Q: The target is a bacterial DUF433 domain-containing protein: MLAQLDRITVNPNVCLGQPTIRGMRITVGFVLKLLASNLSVQEVLAAYPELEDEDIRQALNYAAWTVSDKIVSIPSA

The starting nanobody, numbered sequentially, is: QLQLVETGGGLVKPGGSLRLSCVVSGFSVGFLAMAWVRQAPGKELEWVSTIMPIIDYSYYEDSVRGRFTISTDNAKNTLYLQMSSLKPEDTAVYYCARDNLSKYPDPENFGPWGQGTQVTVSS

The predicted pose of the binder on its target:
Amino acid sequence: MLAQLDRITVNPNVCLGQPTIRGMRITVGFVLKLLASNLSVQEVLAAYPELEDEDIRQALNYAAWTVSDKIVSIPSA
Amino acid sequence: QLQLVETGGGLVKPGGSLRLSCVVSGFSVGFLAMAWVRQAPGKELEWVSTIMPIIDYSYYEDSVRGRFTISTDNAKNTLYLQMSSLKPEDTAVYYCARDNLSKYPDPENFGPWGQGTQVTVSS
Repeated sequence: MLAQLDRITVNPNVCLGQPTIRGMRITVGFVLKLLASNLSVQEVLAAYPELEDEDIRQALNYAAWTVSDKIVSIPSA
Repeated sequence: QLQLVETGGGLVKPGGSLRLSCVVSGFSVGFLAMAWVRQAPGKELEWVSTIMPIIDYSYYEDSVRGRFTISTDNAKNTLYLQMSSLKPEDTAVYYCARDNLSKYPDPENFGPWGQGTQVTVSS
């Protein structure tokens, strides 16, 4: 549920209004790119000790919710 | 475990150029947010620039925008700062550090740090 994503922040003055973690300059997209680059959650948390397990869980849930409501074209390489 | 070593400082005349290097070990620079920070004599630490290689994003303090370029070479695990059009007010010890990506770049909360390299811009 979106009401359970209290760690996801949207501020037009931070990261161009992209969804961020707890007002930091860490976007949901940044977290997802780290994981997609084959880092484990543990490795992400080691590289960014400012993050917590729940931040990662909420970033993933936010992304899952976002793509469920959209039809998007996959860009050409 | 993350270790940072800066090199490339020196004495240059106004309008000159230098390239600083920061060799990173202990973690891939490609997954980090890396920053250059400087401290002029008798002044506080000043954030200069941050790069986030994974998202191909870099940004700069206003006074250096257009003159300095931050970059990485992931194969050498090295961070660079290319400085051009140098001015006497750029004189400082330059450090590389991990940017913690808090709401604002606050150098006092960055870390770990390198040992610094001196840049002196003087006629």

A: All structures and changes in binding here are computed predictions, with no measurement to confirm them.

Q: The first design makes I54L and K103A. Binder Ile54 rests against target Phe30, Lys33 and Leu34, while Lys103 only grazes target Gly23, Met24 and Arg25. What happens?

A: Predicted affinity is higher, so this becomes the incumbent. Both new residues keep the old contacts. Binder Arg98 now meets target Pro49, and binder Leu101 leaves target Phe30. Leucine may fit the target helix better, but neither mutation can be credited alone.

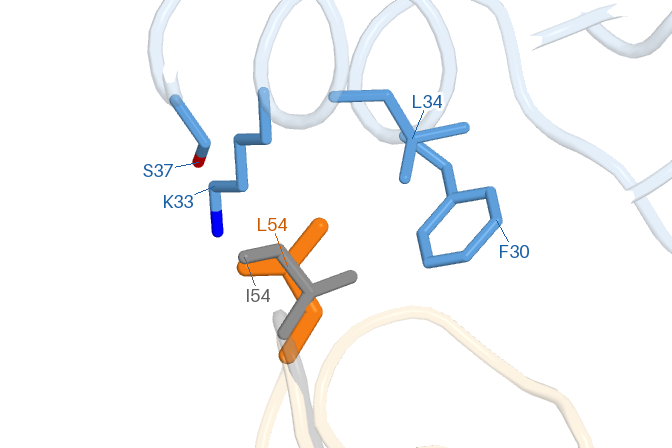
I54L beside target Phe30, Lys33 and Leu34, with the old side chain gray, the new one orange and target residues blue. In every panel, a dashed line is a polar contact in that particular model; the description keeps to bonds found in a majority of the models.

Q: What about D99N? Binder Asp99 forms a salt bridge with target Arg25.

A: It is predicted to weaken binding greatly, and the incumbent stays. The variant cannot be placed reliably on the target. Asparagine is about the size of aspartate but neutral, which suggests that the charge matters.

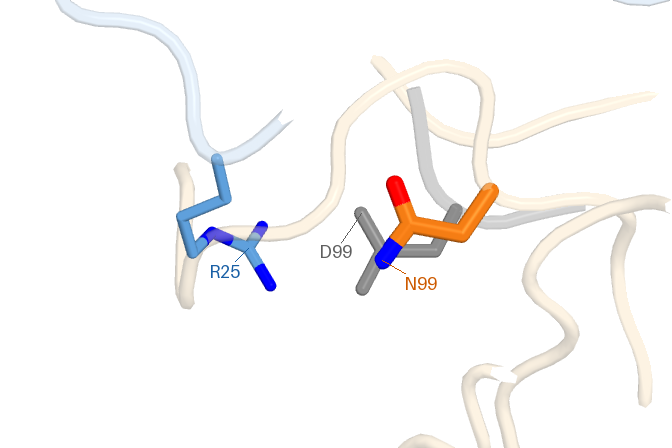
D99N laid onto the earlier design's pose, near target Arg25.

Q: G30L and Y57T change CDR1 and CDR2 residues that have no consistent contact with the target. Do they matter?

A: Computed binding goes up, and both carry forward. Neither new residue settles against the target, and binder Tyr59 loses its hydrogen bond to target Arg25, so the contacts don't explain the gain.

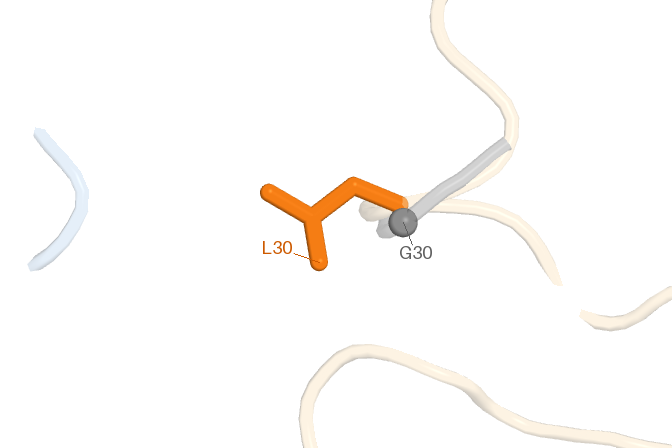
G30L, with no target residue close enough to draw.

Q: In the incumbent, binder Leu32 lies against target Ala47. How does L32V fare?

A: Predicted affinity is lower, so leucine stays. Valine only brushes target Ala47 and Tyr48, while binder Phe27 loses target Ala47 and binder Arg98 loses target Pro49. The shorter side chain probably reaches less well and gives its neighbors less support.

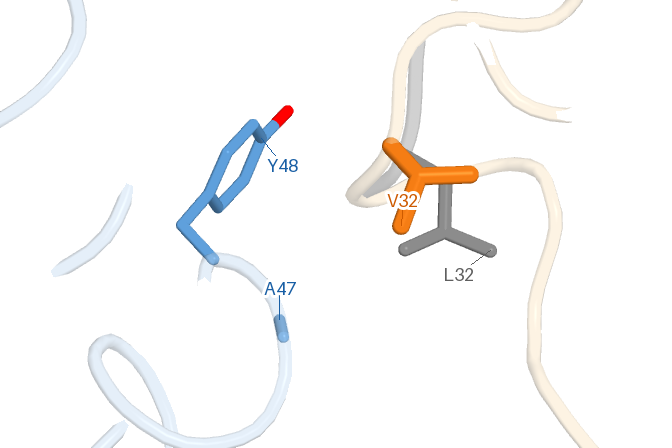
L32V near target Ala47 and Tyr48.

Q: L54R changes the leucine on target Phe30, Lys33 and Leu34, and D99E lengthens the acid paired with target Arg25. What do they do together?

A: This design is expected to be a far weaker binder and is set aside. No dependable arrangement of the complex emerges. Arginine may suit a greasy patch beside a lysine poorly, and glutamate may misalign the salt bridge. Either could be responsible.

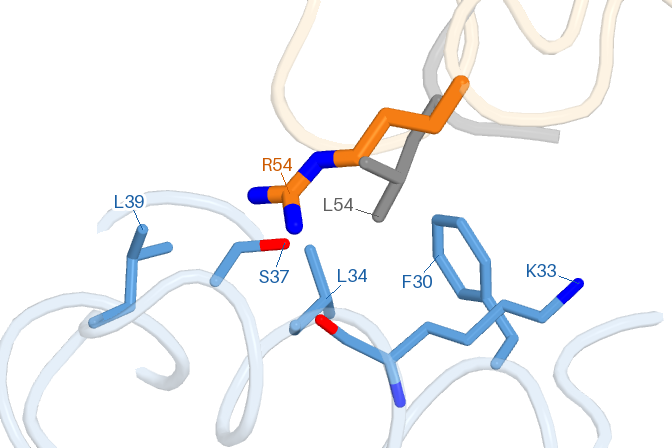
L54R laid onto the earlier design's pose, beside target Phe30, Lys33 and Leu34.

Q: And D99W with L101W? Binder Asp99 pairs with target Arg25. Binder Leu101 makes a backbone-to-backbone hydrogen bond with that arginine and nestles against it and target Ile26 and Tyr48.

A: Computed binding goes down sharply, leaving the incumbent in place. How the variant would sit is uncertain. Losing the charge while crowding two large rings into CDR3 is the likely cause.

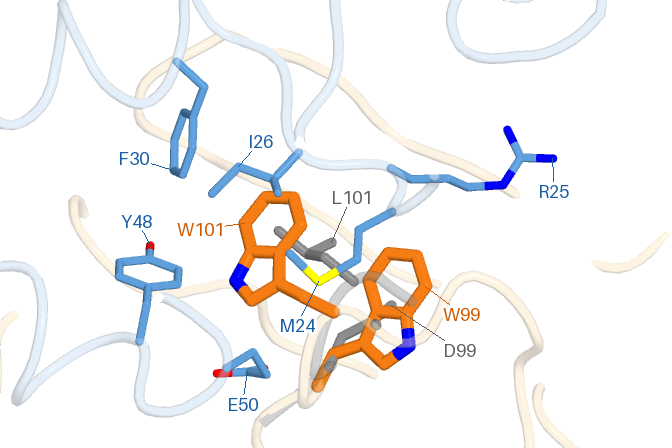
L101W and D99W among target Arg25, Ile26, Tyr48 and Glu50.

Q: Another design combines M52V, where methionine touches target Phe30, with L101D, at the leucine against target Arg25, Ile26 and Tyr48. What is the result?

A: The pair is predicted to diminish binding severely and is dropped. There is no trustworthy model of its contacts. Aspartate would plausibly be costly to bury beside target Ile26 and Tyr48, and valine may fall short of target Phe30.

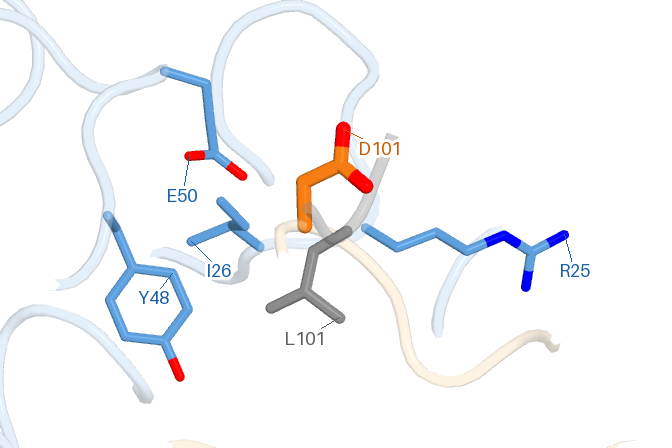
L101D near target Arg25, Ile26, Tyr48 and Glu50.

Q: What of F31V with D99Y? Binder Phe31 covers target Leu34, Ser37 and Leu39, and its backbone hydrogen-bonds to target Tyr48. Asp99 supplies the bridge to target Arg25.

A: Predicted affinity is much lower, and neither is kept. Val31 retains the backbone bond but packs only against target Leu39, while Tyr99 gives up the bridge and just skims target Glu50. Nearby contacts shift too: binder Ser102 gains target Met24, for example, and binder Leu32 loses target Ala47. The lost charge and reduced hydrophobic cover probably both contribute.

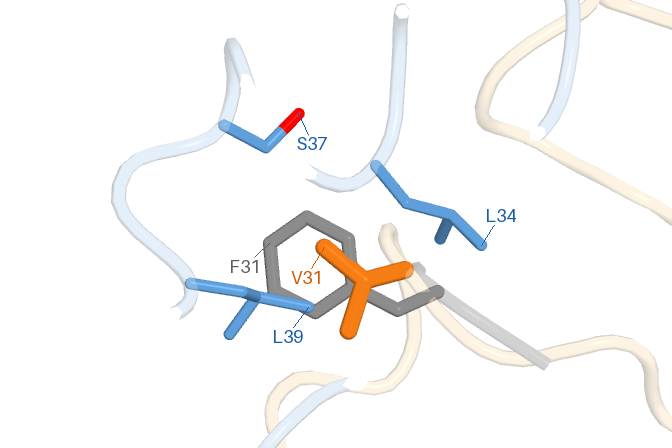
F31V beside target Leu34, Ser37 and Leu39.

Q: Binder Asn100 sits against target Glu50. What does N100S do?

A: It is predicted to strengthen binding and joins the incumbent. Serine touches the same glutamate, so the contacts offer no clear explanation. A smaller polar side chain may simply fit more easily.

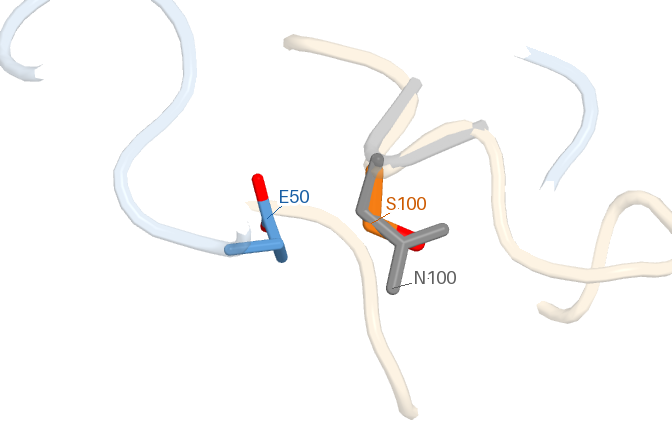
N100S next to target Glu50.

Q: How about L101A, at the leucine lying on target Arg25, Ile26 and Tyr48?

A: Computed binding goes down, so Leu101 remains. Alanine preserves the backbone bond with target Arg25 but packs only against target Ile26. The leucine side chain seems to add useful contact beyond what the backbone provides.

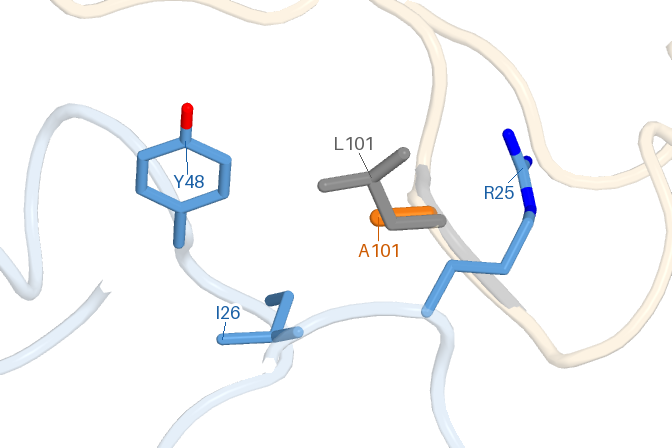
L101A beside target Arg25, Ile26 and Tyr48.

Q: And L101W alone, putting a larger residue against those same target partners?

A: That is expected to be a much weaker binder, and the incumbent stands. Tryptophan keeps the backbone bond and the packing partners, but binder Ser100 loses touch with target Glu50. Such a modest change hardly explains the drop, though the ring may strain the loop. Together with the alanine result, this points to a site sized for leucine.

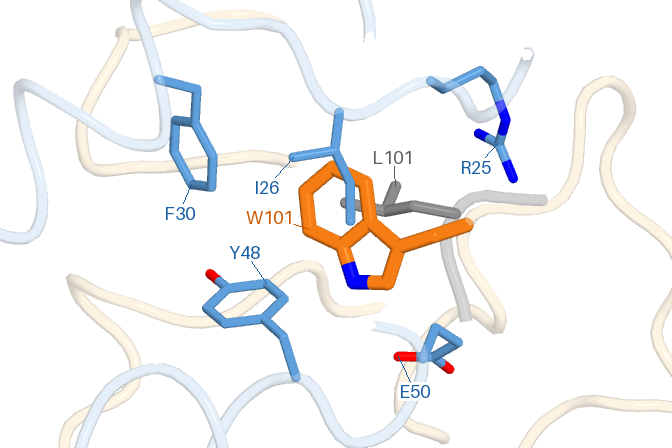
L101W among target Arg25, Ile26, Phe30, Tyr48 and Glu50.

Q: L32I alters the leucine on target Ala47, and P105D the proline resting on target Arg25. How does that pair do?

A: It is predicted to weaken binding greatly and is not retained. Asp105 does form a salt bridge with target Arg25, but Ile32 scarcely reaches target Ala47 and Tyr48, and binder Leu101 loses target Tyr48. Poorer packing, or the loss of proline's rigidity, may outweigh the new charge pair.

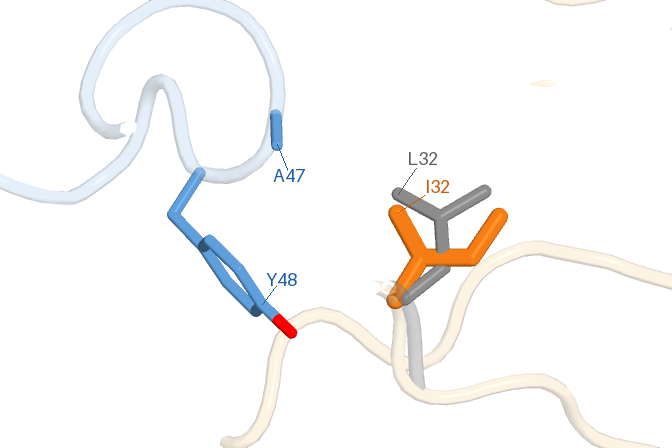
L32I near target Ala47 and Tyr48.

Q: What about F31M with A103Y? Binder Phe31 lies across target Leu34, Ser37 and Leu39, and Ala103 lightly touches target Gly23, Met24 and Arg25.

A: Predicted affinity is lower, so both are left out. Methionine keeps the phenylalanine's contacts and Tyr103 makes only glancing ones, while the backbone of binder Ala33 loses its hydrogen bond to target Tyr48. A flexible chain may brace CDR1 less well than a ring, although the tyrosine could also be at fault.

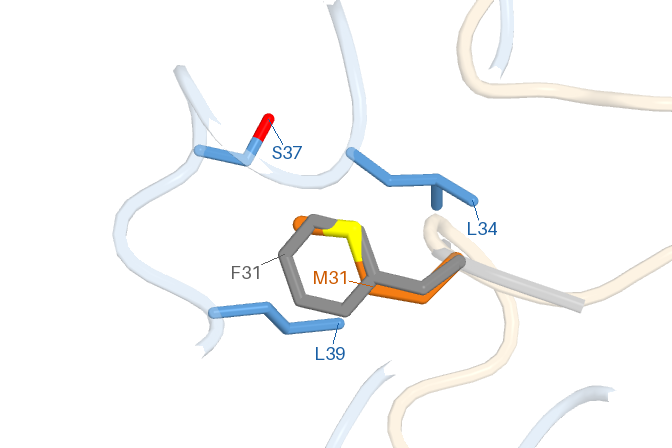
F31M beside target Leu34, Ser37 and Leu39.

Q: L54I restores the starting residue against target Phe30, Lys33 and Leu34, and Y104D replaces a tyrosine that grazes target Arg25. What follows?

A: Computed binding goes down, and the incumbent holds. Both positions keep their contacts, but binder Ile55 comes away from target Lys33. This fits a preference for leucine at binder position 54, though that mutation again has a companion that could account for the result.

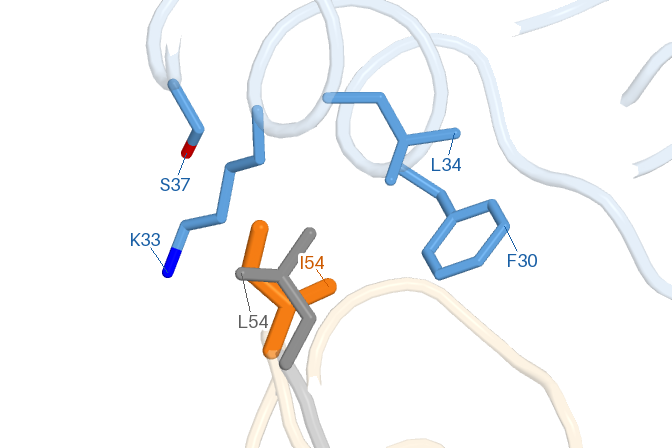
L54I beside target Phe30, Lys33 and Leu34.

Q: And L32G with Y104F, changing the leucine on target Ala47 and that same tyrosine near target Arg25?

A: They are predicted to diminish binding steeply, and neither carries forward. The variant's position on the target is unresolved. Glycine is the likelier cause, since it removes a whole side chain and loosens the backbone, whereas phenylalanine lacks only a hydroxyl.

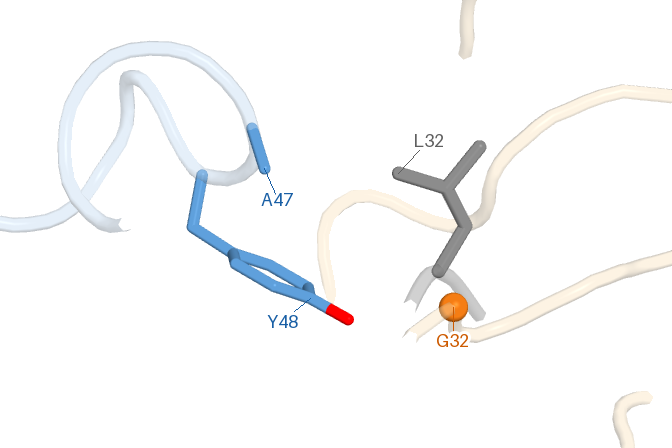
L32G near target Ala47 and Tyr48.

Q: Binder Arg98 leans on target Pro49 and forms a salt bridge with target Glu50. What does R98I do?

A: Predicted affinity is far lower, so arginine stays. Isoleucine loses both interactions and merely brushes target Ala47. The position appears to need arginine's reach and positive charge.

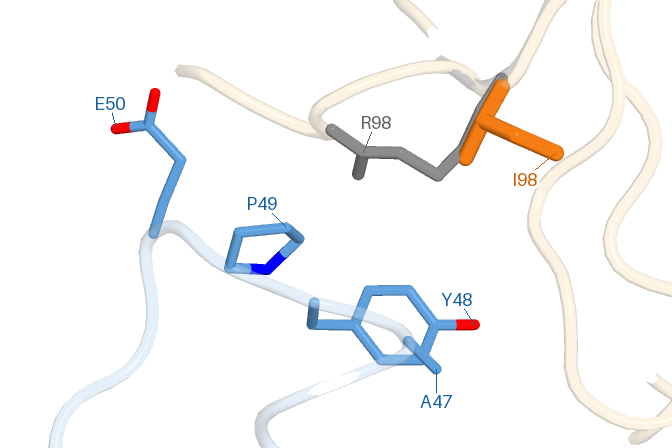
R98I near target Ala47, Tyr48, Pro49 and Glu50.

Q: Which design is best overall?

A: The incumbent carrying G30L, I54L, Y57T, N100S and K103A. It is expected to be a far stronger binder than the start, with moderate confidence in its modelled interface. Its sequence is: QLQLVETGGGLVKPGGSLRLSCVVSGFSVLFLAMAWVRQAPGKELEWVSTIMPLIDTSYYEDSVRGRFTISTDNAKNTLYLQMSSLKPEDTAVYYCARDSLSAYPDPENFGPWGQGTQVTVSS

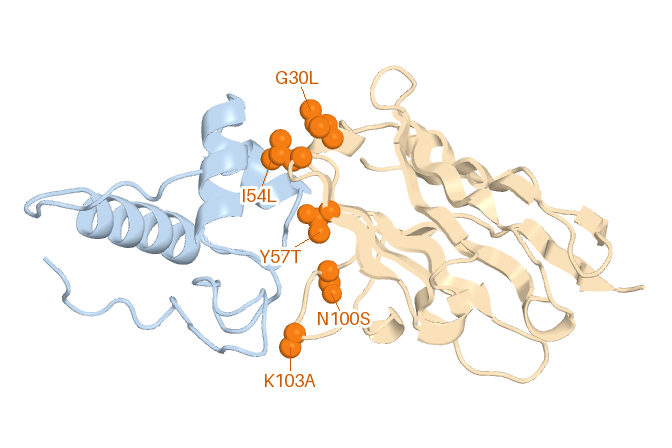
The final complex, with the target pale blue, the binder pale orange and side chains that differ from the start as orange spheres.

Q: What does this target want from a binder?

A: The predictions favor opposite charges side by side in CDR3: Arg98 for target Glu50 and Asp99 for target Arg25. Next to them, they favor a small polar Ser100 and a medium-sized hydrophobic Leu101, which bonds to the backbone of target Arg25 and lies against target Ile26 and Tyr48. Single mutations support each of these choices, as well as binder Leu32 against target Ala47.

Paired mutations suggest, less firmly, an aromatic Phe31 on target Leu34, Ser37 and Leu39, and hydrophobic Met52 and Leu54 around target Phe30.

The predictions argue against removing either CDR3 charge, shortening binder residue 32 or branching it near the backbone, and making binder residue 101 much smaller or larger. Charges at binder positions 54 and 101 also look unfavorable, though they appear only in pairs, and an extra salt bridge is no guarantee of higher predicted affinity.